Antibody Fv variants against a gammaproteobacterial integrase

A glutamate in a short loop, flanked by an aspartate and a serine, was the most distinctive residue of this site on an integrase from Gammaproteobacteria. The site also included strands bearing arginines and a helix that mixed small, aliphatic and charged side chains.

Target sequence: MVSLSVNITNAAVISALIRAETLIMFLSAKGVQVKSVSLRHAQPVIRIARHAWCDEIKKQGRARFDHTGNDRFGRFRQGVYLDESGCRVVWSESIH

Starting Fv: VH: EVQLVQSGAEVKKPGSSVKVSCKASGGSFSNSVISWVRQAPGQGLEWMGGIIVGYDVTNYAQKFQGRVTITADESTSTAYMELSSLRSEDTAVYYCARANYYSITIIDSWGQGTLVTVSS VL: NFMLTQPHSVSESPGKTVTISCTRSSGDIRTESVYWYQQRPGSAPTTVIYRNDKRSSGVPDRFSGSIDSSSNSASLTISGLKTEDEADYYCQSFDNSLAHYVFGGGTKLTVL

In silico complex, binder last:
């Protein structure tokens, strides 16, 4: 009998998409605008618009910041949140 | 919380197969990711594979690809792991472990373990 | 893919502090959260630290977890050691590229 134990060639990508979709539905329920979704180094990365939910994550001490830079409106940084789904949520915010 | 109860110990001959069960209670089985992790005597934990129950999506460690089959029966809330072409080095305690697929990075429950002994 | 390396064993006297390291072989330790499990002989593992530094329910506050990005490692620290802390300890992370759980090799803690 042929084994039904198949390592689907794209199992990791399918898993990533399932987890990303689930997190996007949660964010949508919170009123958070999702700008884009990508797989970077095999991790789902969900880019969102700045929202009060980001402030909640920051208050809980669950946000990390990197990629500081400047634009025409001044200095900015990238907020990063590692979700329990294994997805990374990122947003841009002003530093003032 | 979710509780996992596994089938009893087994003694097998080389070349045969074993099928271990893992019955879940106290939570949503459909939202589960059930993994199988083994531990040879005196050795560490080794992830074998897992299943996203509600989507019926399986993933296996390369070492076990072709020998392991992981399935789930939602009607009985039971996951199964079958390992074929058994060898003496497959002697180990086999654990099932559960995560909610919303929080896949968190293992929130472990079964009690099933000893499988492979000897001639 | 990556490996997590732990010391094979550590020992220390009751009342003292021990730190168990968990070093990631490739990629940044901060890519995914690190989890810590305690396993006593004959028993299934139980979670003591989740998401780098959060204690599981019922875990004493003398257990703590931390991340050191400069050494690309995670650490489990146990202060005020008690004989009941004698167990095997495993770190674990998630490999997104393979959708796998990755376990460290385990550390046997002896309390002398």
């Amino acid at each position: 009998m042929v084994s039904l134990s198949v390592n689907i060639t794209n199992a990791a990508v399918i898993s990533a998409l399932i987890r990303a979709e689930t997190l996007i539905m949660f964010l949508s329920a919170k009123g958070v605008q999702v700008k884009s979704v990508s797989l970077r180094h095999a991790q789902p990365v969900i880019r969102i618009a700045r929202h009060a939910w980001c402030d909640e994550i920051k208050k809980q001490g669950r946000a990390r910041f990197d990629h500081t830079g400047n634009d025409r409106f001044g200095r900015f940084r990238q907020g990063v949140y590692l979700d329990e789904s294994g997805c990374r949520v990122v947003w841009s915010e002003s530093i003032h | 919380e979710v509780q996992l109860v596994q089938s009893g110990a087994e003694v097998k001959k080389p070349g045969s197969s074993v099928k271990v069960s893992c019955k879940a209670s106290g939570g949503s089985f459909s939202n589960s990711v059930i993994s199988w992790v083994r531990q040879a005597p005196g050795q560490g934990l080794e992830w074998m594979g897992g299943i996203i129950v509600g989507y019926d999506v399986t993933n296996y460690a390369q070492k076990f690809q072709g020998r392991v089959t992981i399935t789930a029966d939602e009607s009985t809330s039971t996951a199964y792991m079958e390992l074929s072409s058994l060898r003496s080095e497959d002697t180990a305690v086999y654990y099932c472990a559960r995560a909610n697929y919303y929080s896949i990075t968190i293992i929130d429950s472990w079964g009690q373990g099933t000893l499988v002994t492979v000897s001639s | 893919n990556f490996m997590l390396t732990q010391p094979h064993s550590v020992s220390e006297s009751p009342g003292k502090t021990v730190t168990i390291s968990c070093t990631r072989s490739s990629g940044d330790i901060r890519t995914e959260s690190v989890y810590w499990y305690q396993q006593r002989p004959g028993s299934a593992p139980t979670t003591v630290i989740y998401r780098n530094d959060k204690r599981s329910s019922g875990v004493p506050d003398r257990f703590s977890g931390s991340i050191d990005s400069s050494s690309n490692s995670a650490s489990l620290t146990i202060s005020g050691l008690k004989t009941e802390d004698e167990a095997d300890y495993y770190c674990q992370s998630f490999d997104n590229s393979l959708a796998h759980y990755v376990f460290g090799g385990g550390t046997k803690l002896t309390v002398l």

The structures and every effect on binding described here came from computation, not measurement. HC and LC mark residues of the antibody's heavy and light chains, numbered sequentially along each chain rather than by an antibody scheme. Each mutant was built on the best design so far, called the working design, and compared with it.

1. HC T105Q, in CDR-H3, had a negative predicted effect. It exchanged a short, β-branched side chain for a longer, more flexible amide. Neither the starting Fv nor the mutant could be placed reliably on the target, so no contact explained the loss. The start remained the working design.

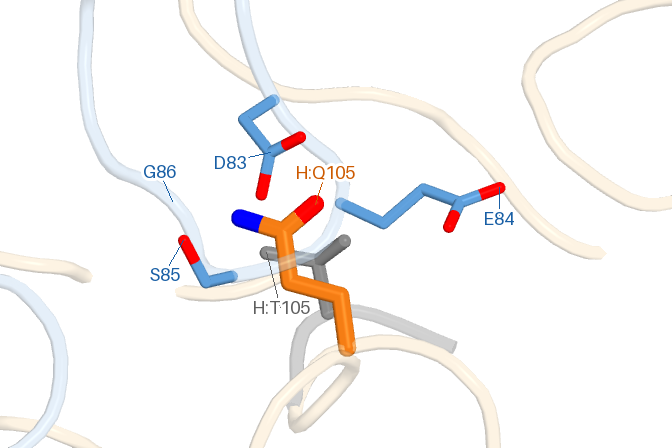
HC T105Q is shown with the old side chain in gray, the new one in orange, and target D83, E84, S85 and G86 in blue. Here and below, any dashes link polar atoms that lie close in one sampled model; the text goes by what most predictions agree on, which may be fewer bonds.

2. LC R51E came out behind in the prediction. The edit reversed a charge in CDR-L2, which would change how that loop responded to any charged patch nearby. With the binding mode uncertain before and after, an electrostatic cause was only a guess, and the arginine stayed.

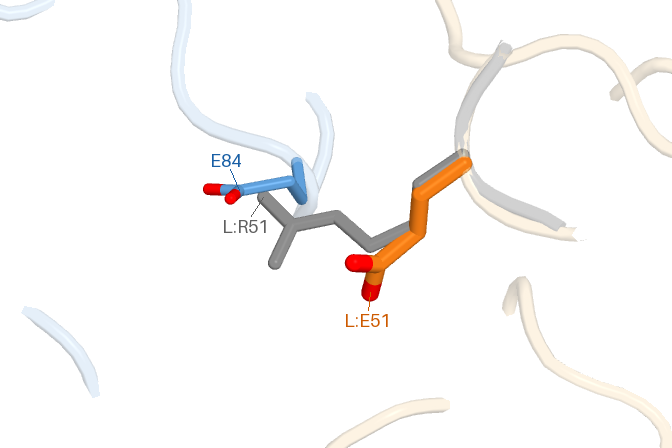
LC R51E is shown with target E84, the old binder laid onto the new pose.

3. HC I104F/LC N96D was predicted to bind worse. An aromatic ring replaced a branched aliphatic group in CDR-H3, while a neutral amide in CDR-L3 became an acid of similar shape. There was no trustworthy complex to inspect, and the loss could not be assigned to either edit. The pair was dropped.

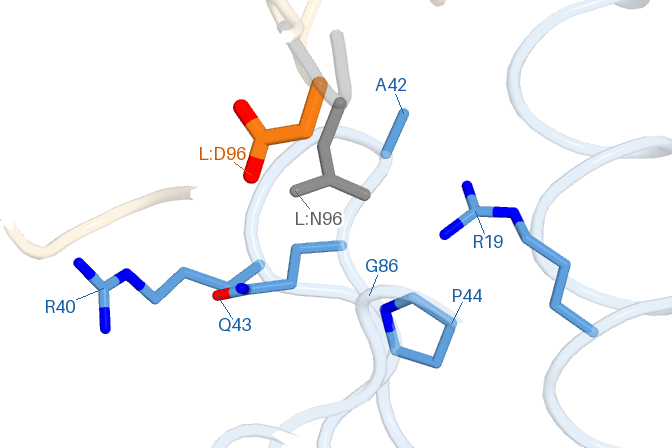
LC N96D is shown with target R19, R40, A42, Q43, P44 and G86.

4. LC N96Y gave a predicted loss and was not kept. Tyrosine could still form hydrogen bonds from this CDR-L3 position, but it needed much more room than asparagine. The model did not settle on an orientation, so whether bulk was the problem stayed unknown.

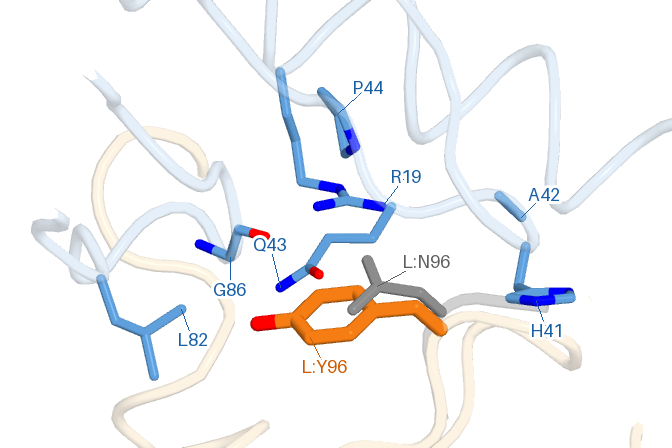
LC N96Y is shown with target R19, H41 through P44, L82 and G86.

5. For HC I104K/LC N96Y, the predicted effect was negative. This mutant combined the same CDR-L3 tyrosine with a positive charge in place of a hydrophobic CDR-H3 residue, and its placement was again uncertain. Since the tyrosine had already fallen behind alone, the result said little about the lysine. Neither edit was carried forward.

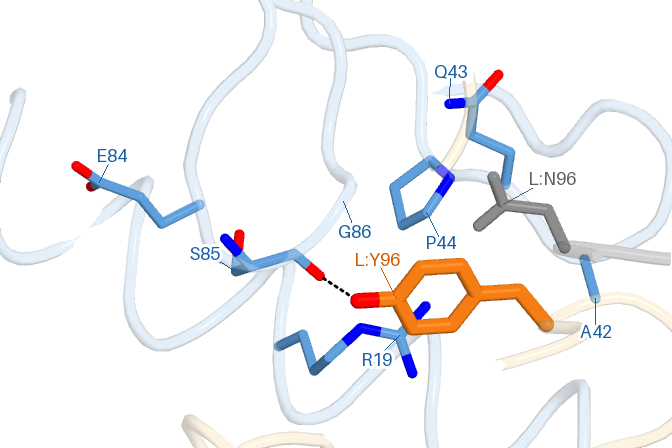
LC N96Y is shown with target R19, A42, Q43, P44, E84, S85 and G86.

6. HC V57A/T58I was predicted to be harmful. These adjacent CDR-H2 edits trimmed hydrophobic surface at one position and added it at the next, removing a hydroxyl along the way. No dependable contacts were available to separate their effects, and the working design did not change.

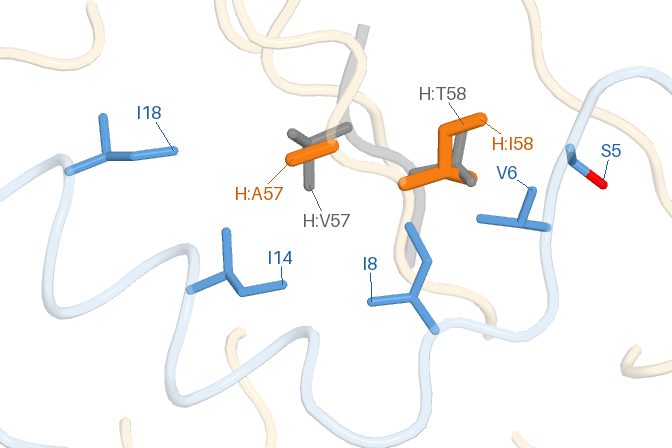
HC V57A/T58I is shown with target S5, V6, I8, I14 and I18.

7. HC Y102P fell behind the working design in the prediction. Proline removed both an aromatic ring and a backbone NH from CDR-H3, and it restricted the shapes open to the loop. Any of these could have mattered, but the modelled complex was too uncertain to tell. The tyrosine was retained.

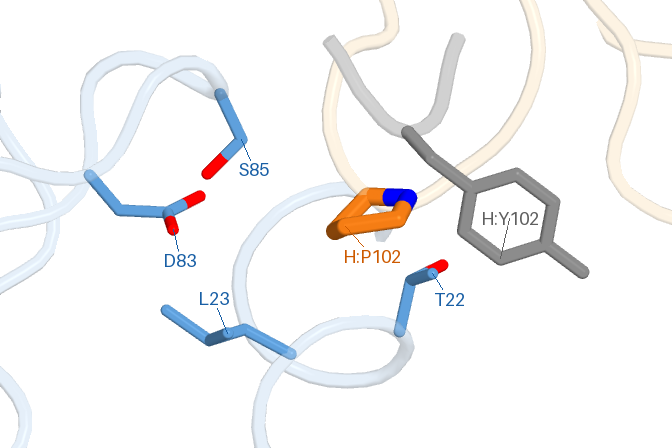
HC Y102P is shown with target T22, L23, D83 and S85.

8. HC Y55V/S103N brought a predicted loss. CDR-H2 gave up a large ring and its hydroxyl for a small hydrophobic group, while a CDR-H3 serine grew into an amide. The mutant had no well-defined position on the target, which left the cause open, and both edits were discarded.

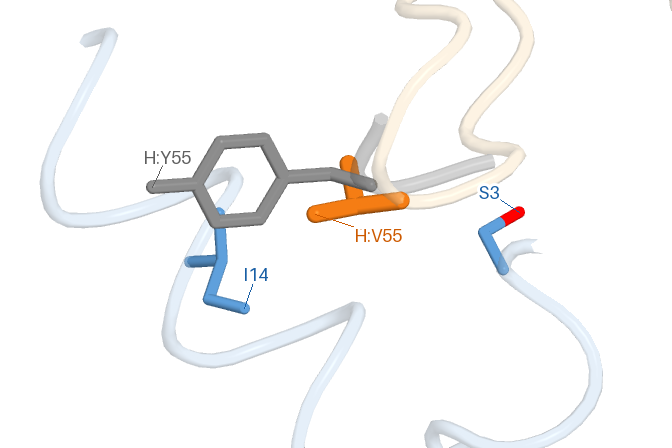
HC Y55V is shown with target S3 and I14, the old binder laid onto the new pose.

9. HC T105V was predicted to bind worse. Valine had nearly the shape of this CDR-H3 threonine, with a methyl in place of the hydroxyl. Taken with mutant 1, that suggested a preference for a side chain both compact and polar, although no reliable contacts supported the inference. The starting Fv was still the working design.

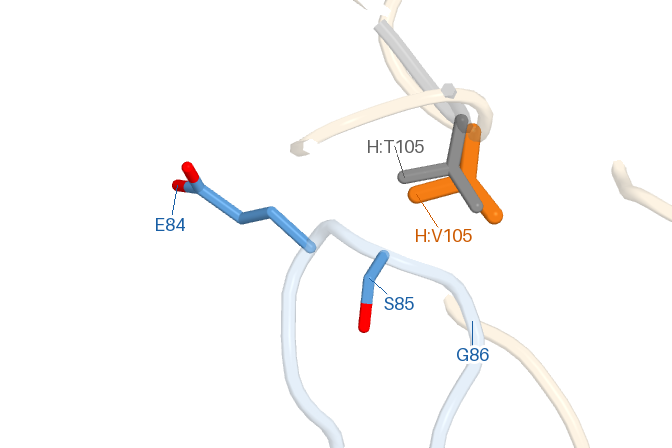
HC T105V is shown with target E84, S85 and G86.

10. HC I106R/LC E32N produced a large predicted gain and became the working design. For the first time, the Fv took up a well-defined position. HC R106, in CDR-H3, lay against target E84, the loop glutamate, and formed a salt bridge that isoleucine could not have made. LC N32, in CDR-L1, only grazed target Q43, L82 and G86. Both edits made the binder more positive, which plausibly suited the acidic D83 and E84 of the target. The salt bridge was the more obvious explanation, but the credit belonged to the pair.

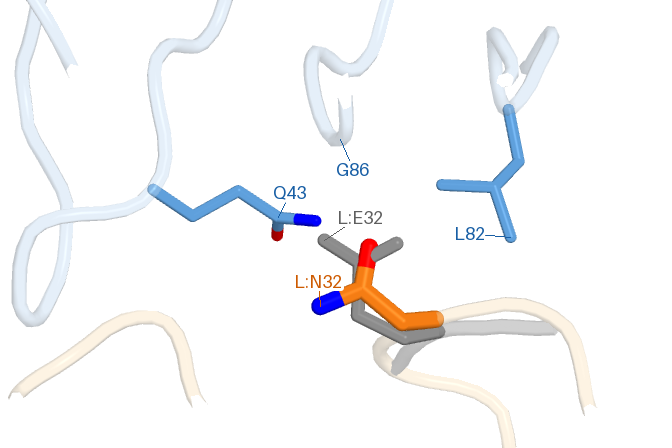
LC E32N is shown with target Q43, L82 and G86.

11. HC R106H had a strongly negative predicted effect. Arginine had supplied packing and a salt bridge to target E84, whereas with histidine the whole complex became uncertain again. Histidine, shorter and mostly uncharged at neutral pH, probably lacked the reach and charge to substitute. LC N32 was still present, so it was not enough to hold the modelled interface together in this mutant. The arginine stayed.

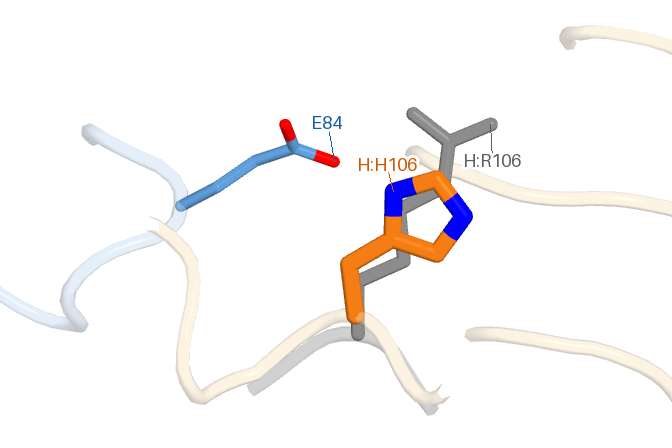
HC R106H is shown with target E84.

12. HC R106K/LC S33T came out behind in the prediction. Lysine still rested against target E84 but no longer formed the salt bridge. In CDR-L1, threonine made fuller contact with target L82 than serine had, and HC Y101 picked up contact with target I18. The added packing apparently did not make up for the lost ion pair, which would mean that arginine's geometry mattered as well as its charge. The threonine's own effect was not isolated, and neither edit was kept.

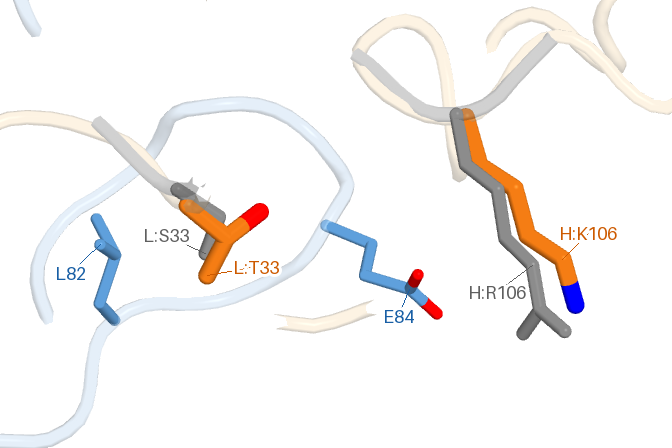
HC R106K/LC S33T is shown with target L82 and E84.

13. HC I104F was predicted to bind far better and joined the working design. Like isoleucine, phenylalanine sat against target R19 and S85, with a main-chain hydrogen bond to the backbone of target E84. The unchanged partners did not explain so large a gain. Possibly the flat ring fitted better between helix and loop, or offered a better surface to the arginine. The same edit had been part of a loss in mutant 3, but there it came with LC N96D and without HC I106R/LC E32N, so that result had been a poor guide to its value here.

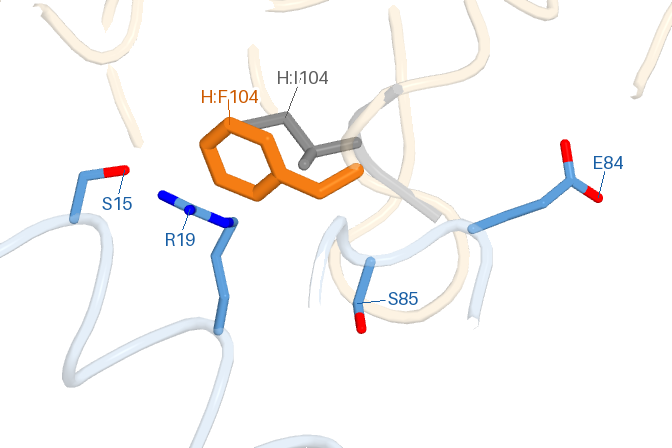
HC I104F is shown with target S15, R19, E84 and S85.

14. HC F104W was predicted to be harmless, finishing about level with the working design. Tryptophan preserved the contacts with target R19, S85 and the E84 backbone, and also reached target S15 and I18. Elsewhere, HC V57 gained contact with target A11 and HC Y101 with target I18, while HC Y55 lost its hydrogen bond to target E21. The extra packing and the lost polar contact may have cancelled out. With no advantage to the larger ring, phenylalanine remained.

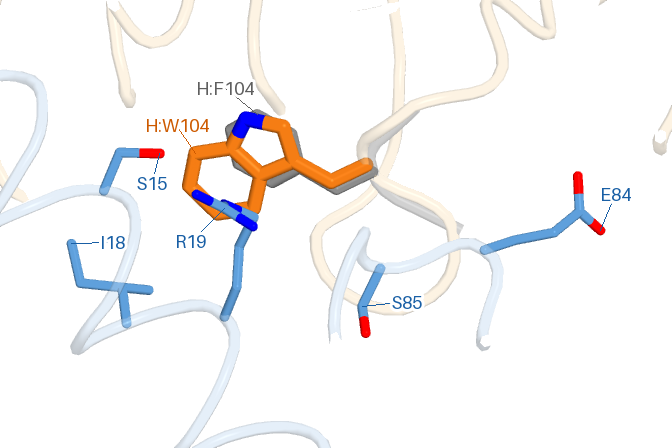
HC F104W is shown with target S15, I18, R19, E84 and S85.

15. HC S103N/LC A99M caused a large predicted loss. In the working design, HC S103 had only brushed target E84 and S85, and LC A99 in CDR-L3 had nestled against target A12 on the helix. With both enlarged, the Fv could no longer be positioned reliably. Crowding at either spot, or a change in the shape of CDR-H3, was a reasonable suspicion. HC S103N had also appeared in mutant 8, but never alone, so it could not be singled out. Both small residues were kept.

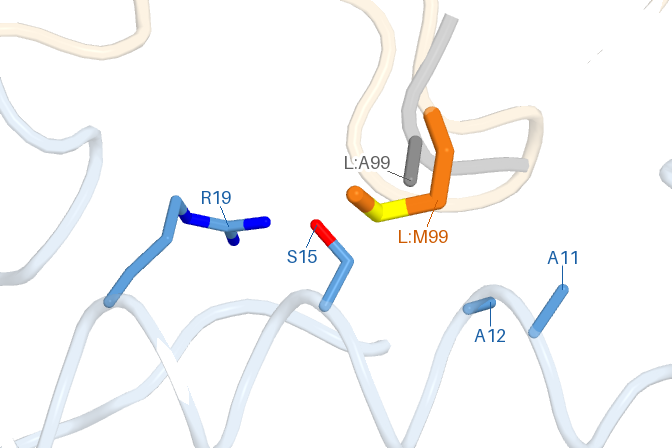
LC A99M is shown with target A11, A12, S15 and R19.

16. The predicted effect of HC I52Q was negative. From CDR-H2, isoleucine had packed against S15 and I18 on the target helix, whereas glutamine made only glancing contact with them. A flexible polar amide was probably a poorer partner for this partly hydrophobic face than a branched aliphatic group, and the edit was dropped.

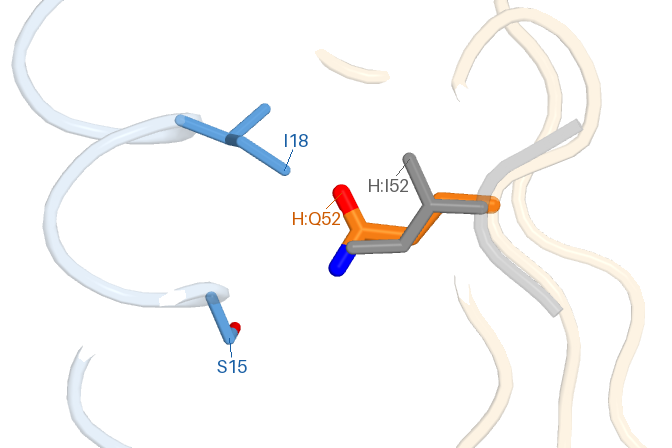
HC I52Q is shown with target S15 and I18.

17. LC S33Y came out ahead in the prediction and was carried forward. Serine had scarcely reached target L82. Tyrosine lay along target L82, D83 and E84 and hydrogen-bonded to the L82 backbone, so it appeared to fill unused space beside the loop while adding a polar anchor. HC V57 lost contact with target V6, but the balance remained favorable.

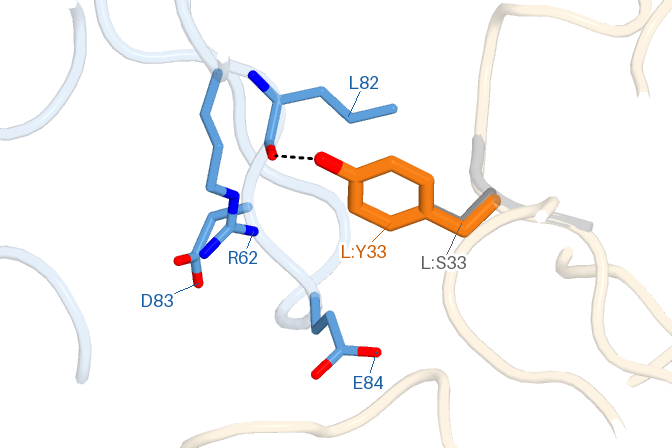
LC S33Y is shown with target R62, L82, D83 and E84.

18. LC Y33R was predicted to be very harmful. Arginine kept both the packing on target L82 and the hydrogen bond to its backbone, but lost contact with target D83 and E84 despite their opposite charge. LC R30 also lost a backbone hydrogen bond to target R88, and LC R51 no longer packed against target R62, although HC Y101 gained contact with target T22. The ring's broad surface therefore seemed important, and another positive charge may have been unwelcome near the target's arginines. Tyrosine stayed.

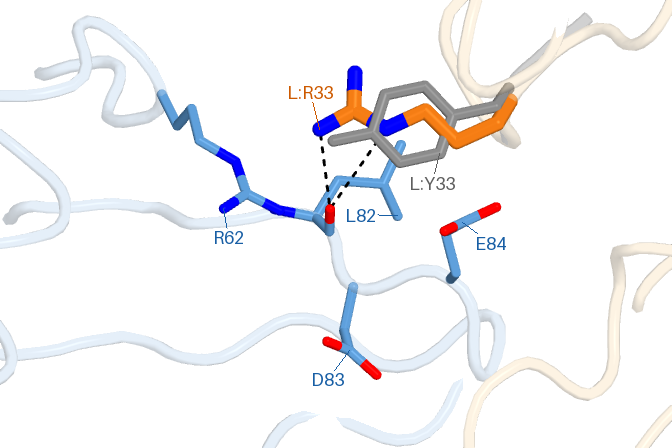
LC Y33R is shown with target R62, L82, D83 and E84.

The best design overall was mutant 17, which carried HC I104F/I106R and LC E32N/S33Y. It was predicted to bind far better than the start, and its interface was modelled with confidence.

Final Fv: VH: EVQLVQSGAEVKKPGSSVKVSCKASGGSFSNSVISWVRQAPGQGLEWMGGIIVGYDVTNYAQKFQGRVTITADESTSTAYMELSSLRSEDTAVYYCARANYYSFTRIDSWGQGTLVTVSS VL: NFMLTQPHSVSESPGKTVTISCTRSSGDIRTNYVYWYQQRPGSAPTTVIYRNDKRSSGVPDRFSGSIDSSSNSASLTISGLKTEDEADYYCQSFDNSLAHYVFGGGTKLTVL

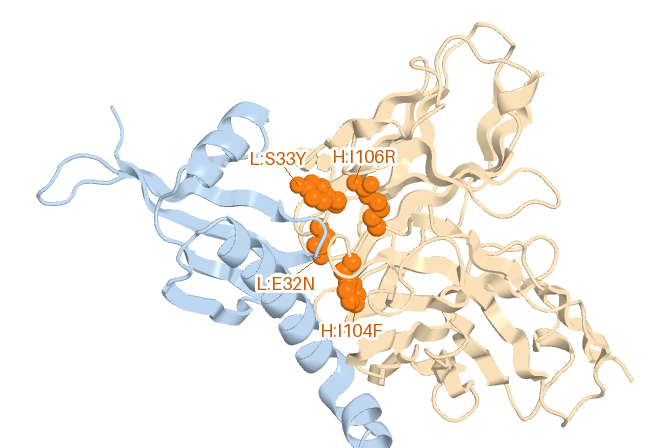
The whole final complex is shown with the target in pale blue, the binder in pale orange, and the side chains that differ from the start as orange spheres.

The predictions favored a binder that surrounded target E84. HC R106 supplied the salt bridge, LC Y35 added a hydrogen bond, and HC F104 and T105 bonded to the glutamate's backbone. Arginine was preferred at HC 106, where histidine fell far behind and the mutant containing lysine also lost ground. Aromatic side chains were favored on either side of this loop: phenylalanine or tryptophan at HC 104 against target R19 and S85, and tyrosine at LC 33 along target L82 to E84.

On the target helix, the predictions favored aliphatic packing from HC I52 against S15 and I18. The final model also placed HC Y55 at target I18 and E21, HC V57 at target I14, HC Y102 at target T22 and LC A99 at target A12. Backbone hydrogen bonds tied LC R30 to target R88 and LC T31 to target Q43 and R88, beside the neutral LC N32.

The predictions argued against a polar amide at HC 52, arginine at LC 33, and enlarging HC 103 and LC 99 together. Positive charge appeared useful only when well placed, since LC R30 and R51 already sat close to like charges at target R64 and R62. The favored design had an arginine paired with the loop glutamate, aromatic rings packed beside it, and hydrophobic contact along the helix.